Antibody Fv variants against a DUF393 domain-containing protein

The starting design was an antibody Fv that sat against a DUF393 domain-containing protein from Pseudomonadota, using loops of both its heavy chain (HC) and light chain (LC).

Target: MITVYYDGICSLCSREIAHYKKIAPPNIIRWVDVNKDTSELSNYGINQIDALKYLHVIDQSGQIKIGADAFELIWSLLPRWKFLSIIIRVPIVKYFAKYAYTFFANKRFSKAQHCQILLKSN

Starting design: VH: QVQLVQSGAEVKKPGASVKVSCKASGYTFTVDDIEWVRQAPRQGLEWMGEISVFTGSTRLNQKFKDRVTMTRDTSTSTVYMELSSLRSEDTAVYYCARRDEQRYEDYWGQGTLVTVSS VL: DIVMTQTPLSLSVTPGQPASISCRSSQSLLISGGNSYLYWYLHKPGQPPQLLIYENSNLASGVPDRFSGSGSGTDFTLKISRVEAEDVGVYYCMQDFRGQNTFGGGTKVEIK

Predicted complex (target, then binder):
Amino acid sequence: MITVYYDGICSLCSREIAHYKKIAPPNIIRWVDVNKDTSELSNYGINQIDALKYLHVIDQSGQIKIGADAFELIWSLLPRWKFLSIIIRVPIVKYFAKYAYTFFANKRFSKAQHCQILLKSN
Amino acid sequence: QVQLVQSGAEVKKPGASVKVSCKASGYTFTVDDIEWVRQAPRQGLEWMGEISVFTGSTRLNQKFKDRVTMTRDTSTSTVYMELSSLRSEDTAVYYCARRDEQRYEDYWGQGTLVTVSS
Amino acid sequence: DIVMTQTPLSLSVTPGQPASISCRSSQSLLISGGNSYLYWYLHKPGQPPQLLIYENSNLASGVPDRFSGSGSGTDFTLKISRVEAEDVGVYYCMQDFRGQNTFGGGTKVEIK
């Protein structure tokens, strides 16, 4: 079983996560909305701001996967989405996917009011 | 079938502690979190906190954070809520509950009456 | 803490007629796409509470479709299209945002 820490307020993220919740086999993925609960994040040295910026996934061995690596892991466990995990494993594809993800994640974070309010209160 | 079975009613004196158990059966115990909700006589529902069964991490109502401890034992599929320094206003029915995030379901224990009287 | 305010405090309804319960939060609970971090529960006497509505718009499993949730942000409404005798009890809204969950004060629904 893996654990997915996601931003439930982000419209793009929440739509994708809602779809994954619907199609995921039971008891394979634990979904944690970081706007509801951040109490577990300290166990992994993850602060809430980083979890709002980037998707974080804890794999079955307790290792942290972030951004593109997190999506790769999720896709590998979803019916009909395994082909995306195979494609993104290609080193050149993963390199560009990480770069693009980091760019859009930072841009999304800077514009997200709920994230900026939390940043001020920390 | 999913079931949450709580420990029996307790009568306590002010200043004592109470530990209520909640045993789960009929599902993979580590998948979802267990929350605790209480209701005092003639009062509404009050959220006390939540424990992640998978990690053991807790999220506690700040009103109770110095007096409440939540733990779990995965080998017995049981969670515990301990409330210390009991007061008469802690007299309530205490419920454990599980929400299934994927299936929009909830499951509740039968409730545990804790009476605090001198 | 986010304060949840329910109105009315009680409601007496003729069987078969609609009912509407209001819940207001002191802060926005909005999730993108029109959902919100808002839940509706029914607490019947002698029974544990039960979930009716998950995240404002999702009917919980096994709940009749005469129940619906609407609203967004700070103002929410639970509607019962036709009240039945089994719907008697106290209804609560609850928010699950930023780690400090709070319930509304409750609305008692009775049959006339």

The LC gathered around target Ile9 and the Asp33 to Lys36 loop, while the HC spread across target Met1, Lys21, Asn27, Arg30 and the acidic Asp37 and Glu40. Numbering is sequential along each chain. All structures and outcomes here were predicted by a model, without experimental testing. Each candidate was made from, and compared with, the best design so far, called the parent sequence.

The first candidate changed LC Tyr39, which hydrogen-bonded to target Lys36, to Trp. It underperformed in silico and could not be placed reliably on the target. Losing the hydroxyl may have cost the lysine a partner.

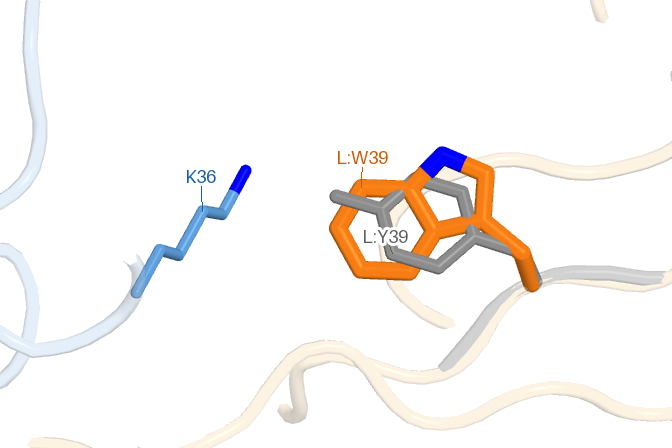
LC Tyr39 to Trp, overlaid on the parent pose near target Lys36, with the old side chain gray, the new one orange and the target blue. Each close-up shows one of several predicted models, with close polar atoms joined by dashes; the text goes by what most predictions agree on, which may be fewer bonds.

LC Tyr37 to His replaced a ring that lay against target Ile9, Asp33, Asn35 and Lys36 and hydrogen-bonded to Asp33 and Asn35. Predicted binding was weaker. The pose was uncertain, but histidine was probably too short to span the same partners.

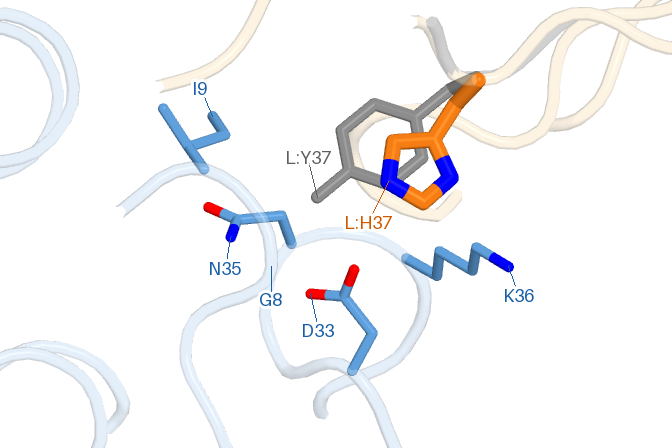
LC Tyr37 to His, overlaid on the parent pose near target Ile9, Asp33, Asn35 and Lys36.

HC Val53, which had no steady target contact, was changed to Pro. This candidate was superior by the score and became the parent sequence. Proline made no steady contact either, and HC Ser52 lost its hydrogen bond to target Glu40, so contacts did not explain the gain. A stiffer loop may have helped.

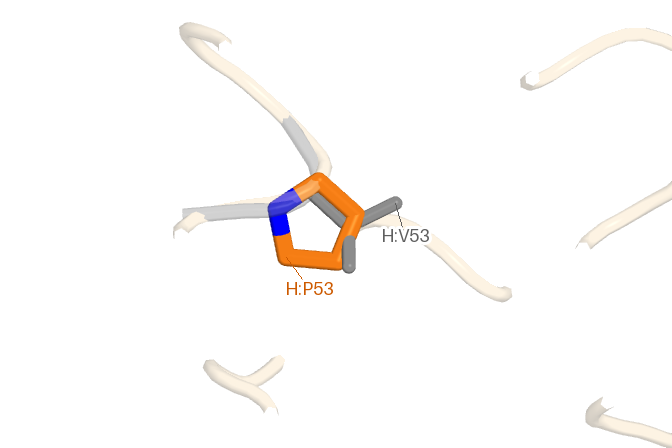
HC Val53 to Pro, with no target residue close enough to show.

HC Thr30 to Trp enlarged a residue that only grazed target Met1 and Arg30. The substitution was predicted to be highly damaging. No dependable pose emerged, and the indole may have been too bulky for this edge of the interface.

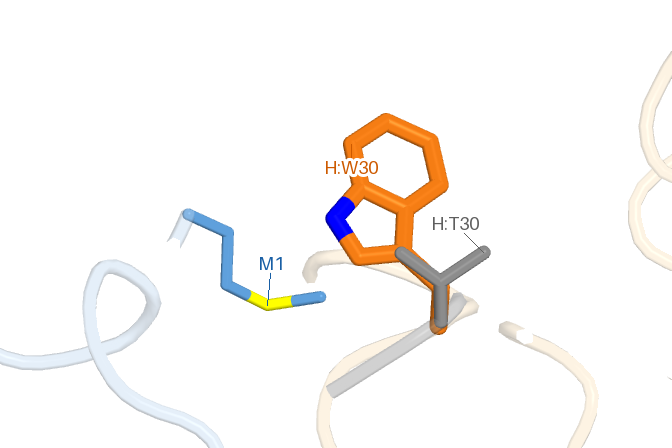
HC Thr30 to Trp, overlaid on the parent pose near target Met1.

HC Arg103, in marginal contact with target Pro26, was changed to Tyr. Predicted binding was stronger, and the substitution was kept. The tyrosine rested on Pro26 and hydrogen-bonded to the target Ala24 backbone, while HC Ser57, Arg59 and Gln102 also gained contacts. An aromatic face probably suited the proline ring better than a flexible, charged chain.

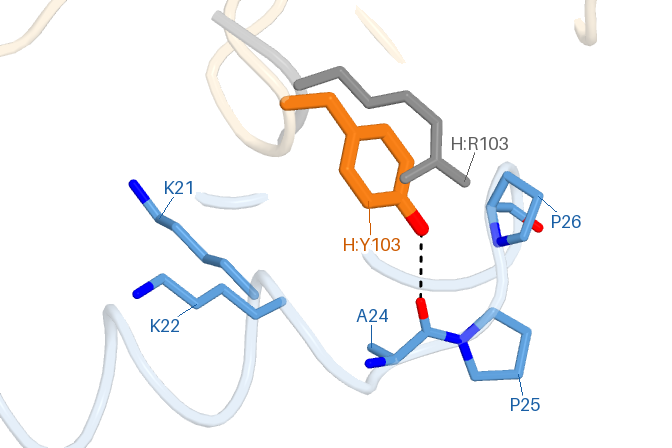
HC Arg103 to Tyr, near target Lys21, Ala24 and Pro26.

LC Asn101 to Lys added a charge at a position with no consistent target contact. The candidate underperformed badly in silico. The lysine found no steady partner, and although LC Asp96 gained a salt bridge to target Lys36, HC Asp33 and Ser52 lost their bonds to target Arg30. The harm was probably indirect.

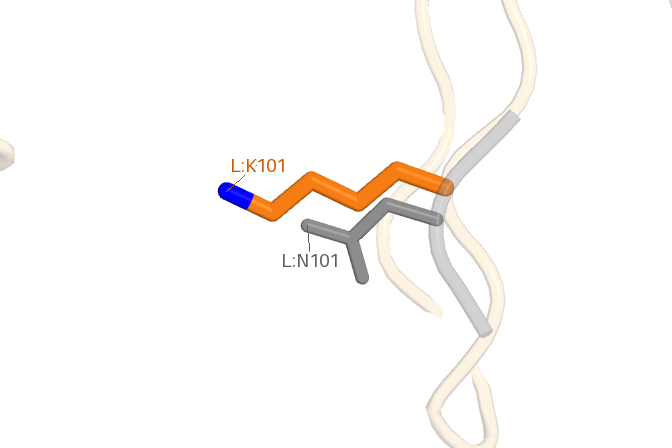
LC Asn101 to Lys, with no target residue close enough to show.

Next, LC Phe97, which leaned on target Asn35, became Ile. This was predicted to weaken binding greatly. Isoleucine held no steady contact, and HC Ser57 came away from target Glu40 and Asn43, suggesting that the ring helped seat the wider interface.

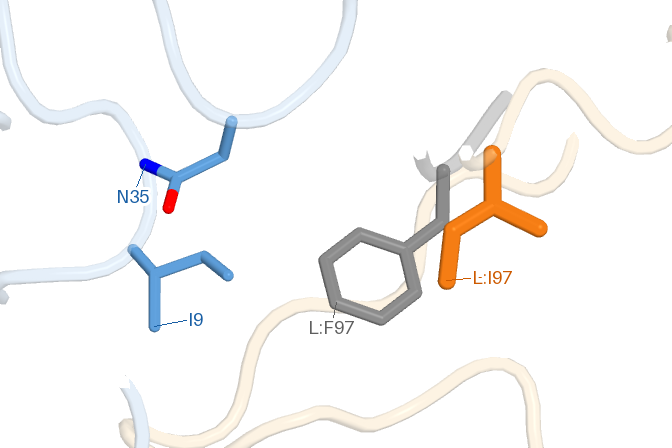
LC Phe97 to Ile, near target Ile9 and Asn35.

HC Ser52 to Thr was paired with HC Thr58 to Tyr. In the parent sequence, the serine hydrogen-bonded to target Arg30 and Glu40, and the threonine brushed target Ser39. The pair was far inferior by the score. Thr52 only skimmed the target, Tyr58 made no steady contact, and the salt bridge from HC Asp33 to Arg30 disappeared. The added methyl at position 52 may have crowded this polar network, though neither substitution was tested alone.

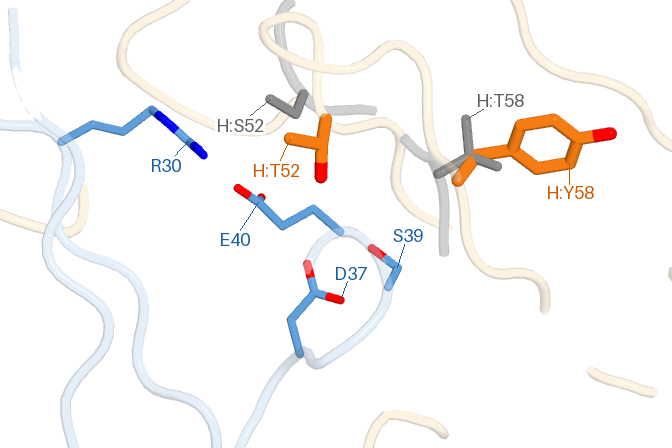
HC Ser52 to Thr and HC Thr58 to Tyr, near target Arg30, Asp37, Ser39 and Glu40.

HC Phe54 to Val shrank a side chain that covered target Met1 and Arg30. Predicted binding was much weaker. Valine kept Arg30 but lost Met1, and a new contact between HC Thr55 and target Tyr44 apparently could not make up for the missing ring.

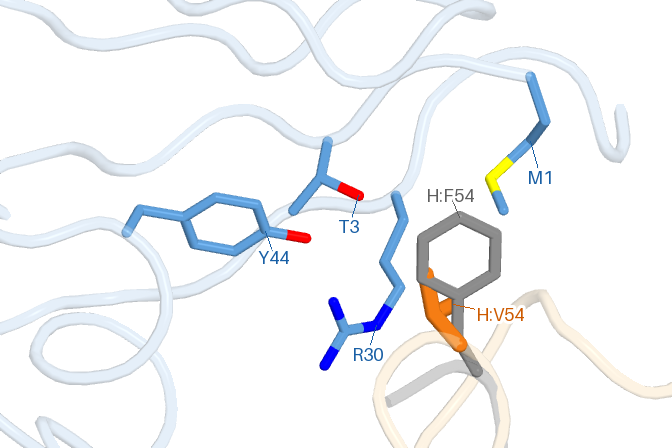
HC Phe54 to Val, near target Met1, Thr3, Arg30 and Tyr44.

Another candidate combined HC Val31 to Gln with HC Gln102 to Phe. The valine touched target Met1 and Asn27, while Gln102 lay against target Lys21 and Trp31 and hydrogen-bonded to the backbone of Lys21 and Ala24. The combination was predicted to be very damaging. Gln31 bonded to the target backbone at Asn27 and Ile29, and Phe102 met target Pro26 and Trp31, but HC Tyr103 lost its hold on Ala24 and Pro26. Phenylalanine cannot make glutamine's side-chain hydrogen bonds and may have displaced its neighbour, though Gln31 could have contributed.

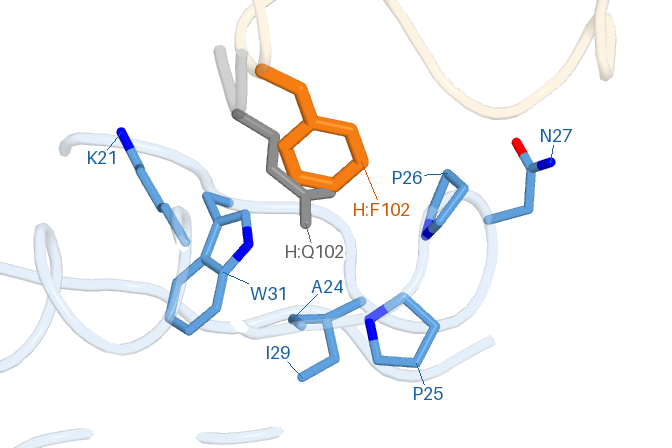
HC Gln102 to Phe, near target Lys21, Ala24, Pro26 and Trp31.

HC Thr55, which sat against target Glu40, was changed to Tyr. The candidate underperformed by a wide margin in silico. Without a trustworthy pose, crowding by the larger ring was only a possible explanation.

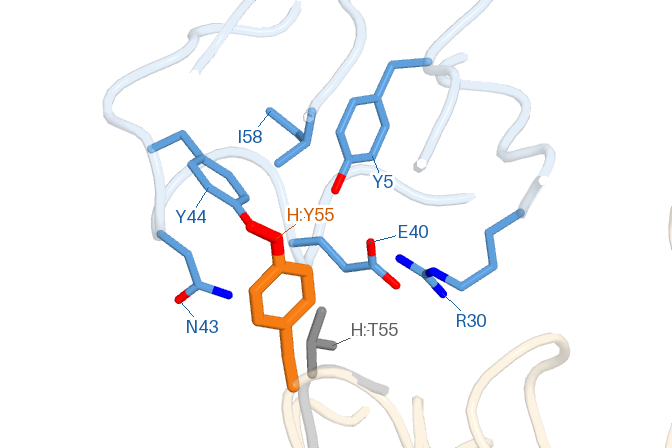
HC Thr55 to Tyr, near target Arg30, Glu40, Asn43 and Tyr44.

HC Phe54 to His came with HC Glu101 to Asp. These altered the ring over target Met1 and Arg30, and an acid that formed a salt bridge with target Lys36 and a backbone hydrogen bond with target Lys21. Together they were predicted to weaken binding sharply. The complex could not be modelled with confidence; a more polar ring, a shorter acid or both may have been responsible.

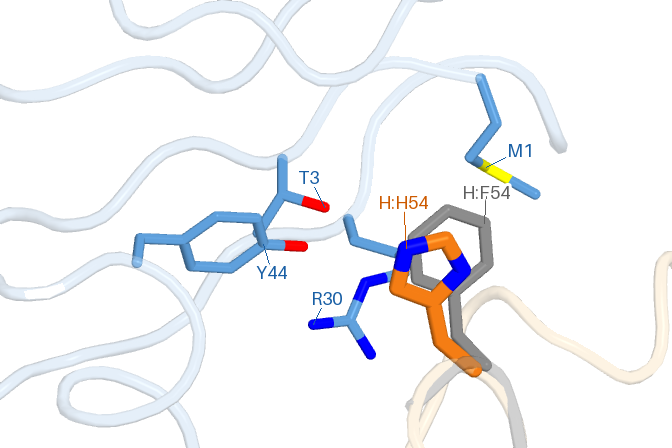
HC Phe54 to His, overlaid on the parent pose near target Met1 and Arg30.

HC Arg99 to Tyr was combined with LC Ser36 to Ala. The arginine held a positive charge near target Lys36, and the serine had no steady target contact. The candidate outperformed the parent sequence in silico and replaced it. Tyr99 only grazed Lys36, and Ala36 made no steady contact. LC Asp96 gained a salt bridge to Lys36, while HC Tyr103 lost its bond to target Ala24. Relief of charge repulsion was a plausible cause, but neither substitution was isolated.

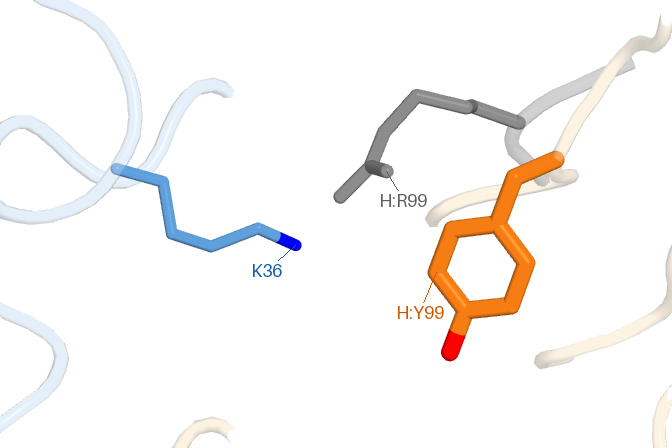
HC Arg99 to Tyr, near target Lys36.

LC Tyr37, still contacting target Ile9, Asp33, Asn35 and Lys36, was then changed to Arg. Predicted binding was far weaker. Arginine kept Ile9 and formed a salt bridge with Asp33, but gave up Asn35 and Lys36. As with histidine, the result suggested that the site favored tyrosine's combination of ring and hydroxyl.

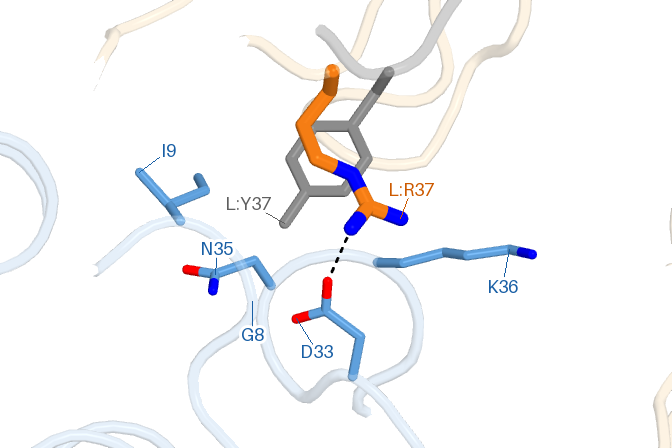
LC Tyr37 to Arg, near target Ile9, Asp33, Asn35 and Lys36.

HC Thr28 to Ile accompanied HC Arg59 to Asn. The threonine touched target Asn27, and the arginine formed a salt bridge with target Asp37 and bonded to the target Lys36 backbone. This candidate was markedly inferior by the score, and its pose was unresolved. Removing a positive charge beside Asp37 seemed a likely cost, although Ile28 could also have mattered.

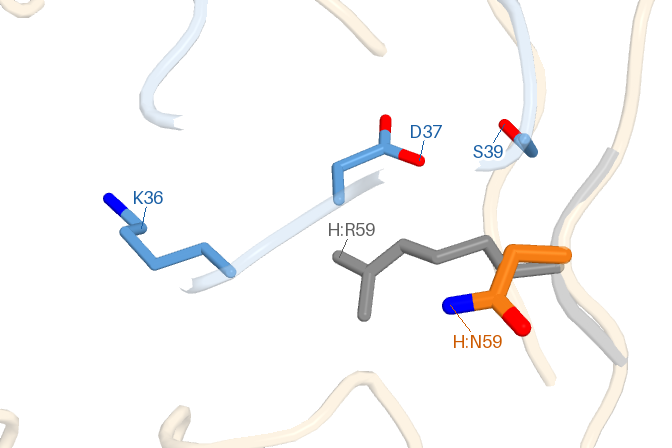
HC Arg59 to Asn, overlaid on the parent pose near target Lys36, Asp37 and Ser39.

LC Ile31, in contact with target Ile9, was changed to Phe. The substitution was predicted to be tolerated, with essentially no change, and was not kept. Phenylalanine also rested on Ile9, as LC Phe97 now did, so either hydrophobic side chain seemed adequate.

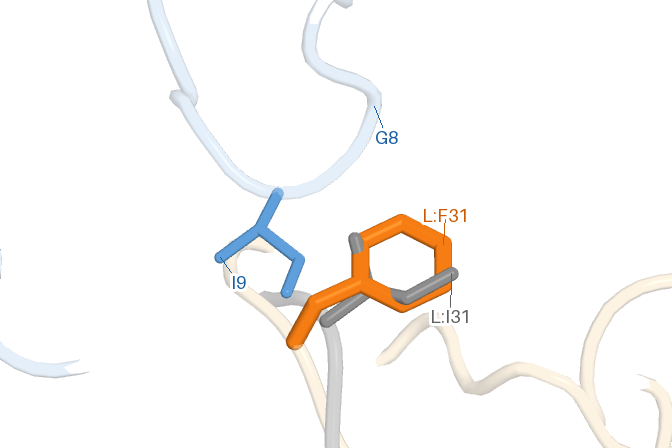
LC Ile31 to Phe, near target Gly8 and Ile9.

The best design overall carried HC Val53 to Pro, HC Arg99 to Tyr, HC Arg103 to Tyr and LC Ser36 to Ala. It far outperformed the starting design in silico, and its interface was modelled with confidence.

Final design: VH: QVQLVQSGAEVKKPGASVKVSCKASGYTFTVDDIEWVRQAPRQGLEWMGEISPFTGSTRLNQKFKDRVTMTRDTSTSTVYMELSSLRSEDTAVYYCARYDEQYYEDYWGQGTLVTVSS VL: DIVMTQTPLSLSVTPGQPASISCRSSQSLLISGGNAYLYWYLHKPGQPPQLLIYENSNLASGVPDRFSGSGSGTDFTLKISRVEAEDVGVYYCMQDFRGQNTFGGGTKVEIK

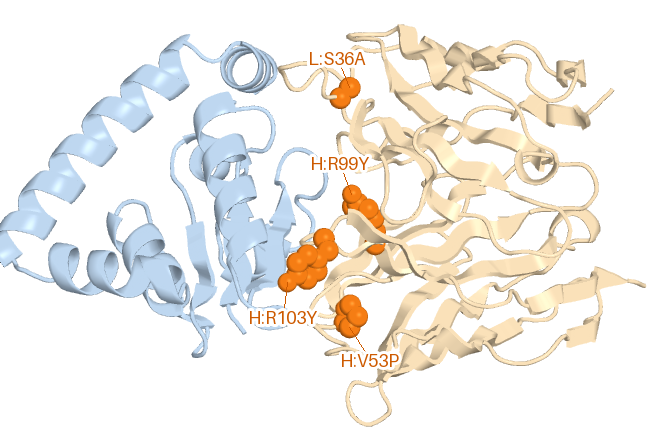
The final complex, with the target pale blue, the binder pale orange and side chains that differ from the start as orange spheres.

Around the target's Asp33 to Asp37 loop, the predictions favored tyrosines at LC 37 and 39, phenylalanine at LC 97, and acids at HC 101 and LC 96 facing target Lys36. Paired substitutions also pointed, less directly, to a neutral residue at HC 99 and arginine at HC 59. Elsewhere the predictions favored phenylalanine at HC 54 over target Met1 and Arg30, tyrosine at HC 103 on target Pro26, proline at HC 53 and a hydrophobic residue at LC 31, with the hydrogen bonds of HC Ser52 and Gln102 preserved. They argued against bulky rings at HC 30 and 55, lysine at LC 101, and trading a well-seated aromatic residue for a smaller or charged one.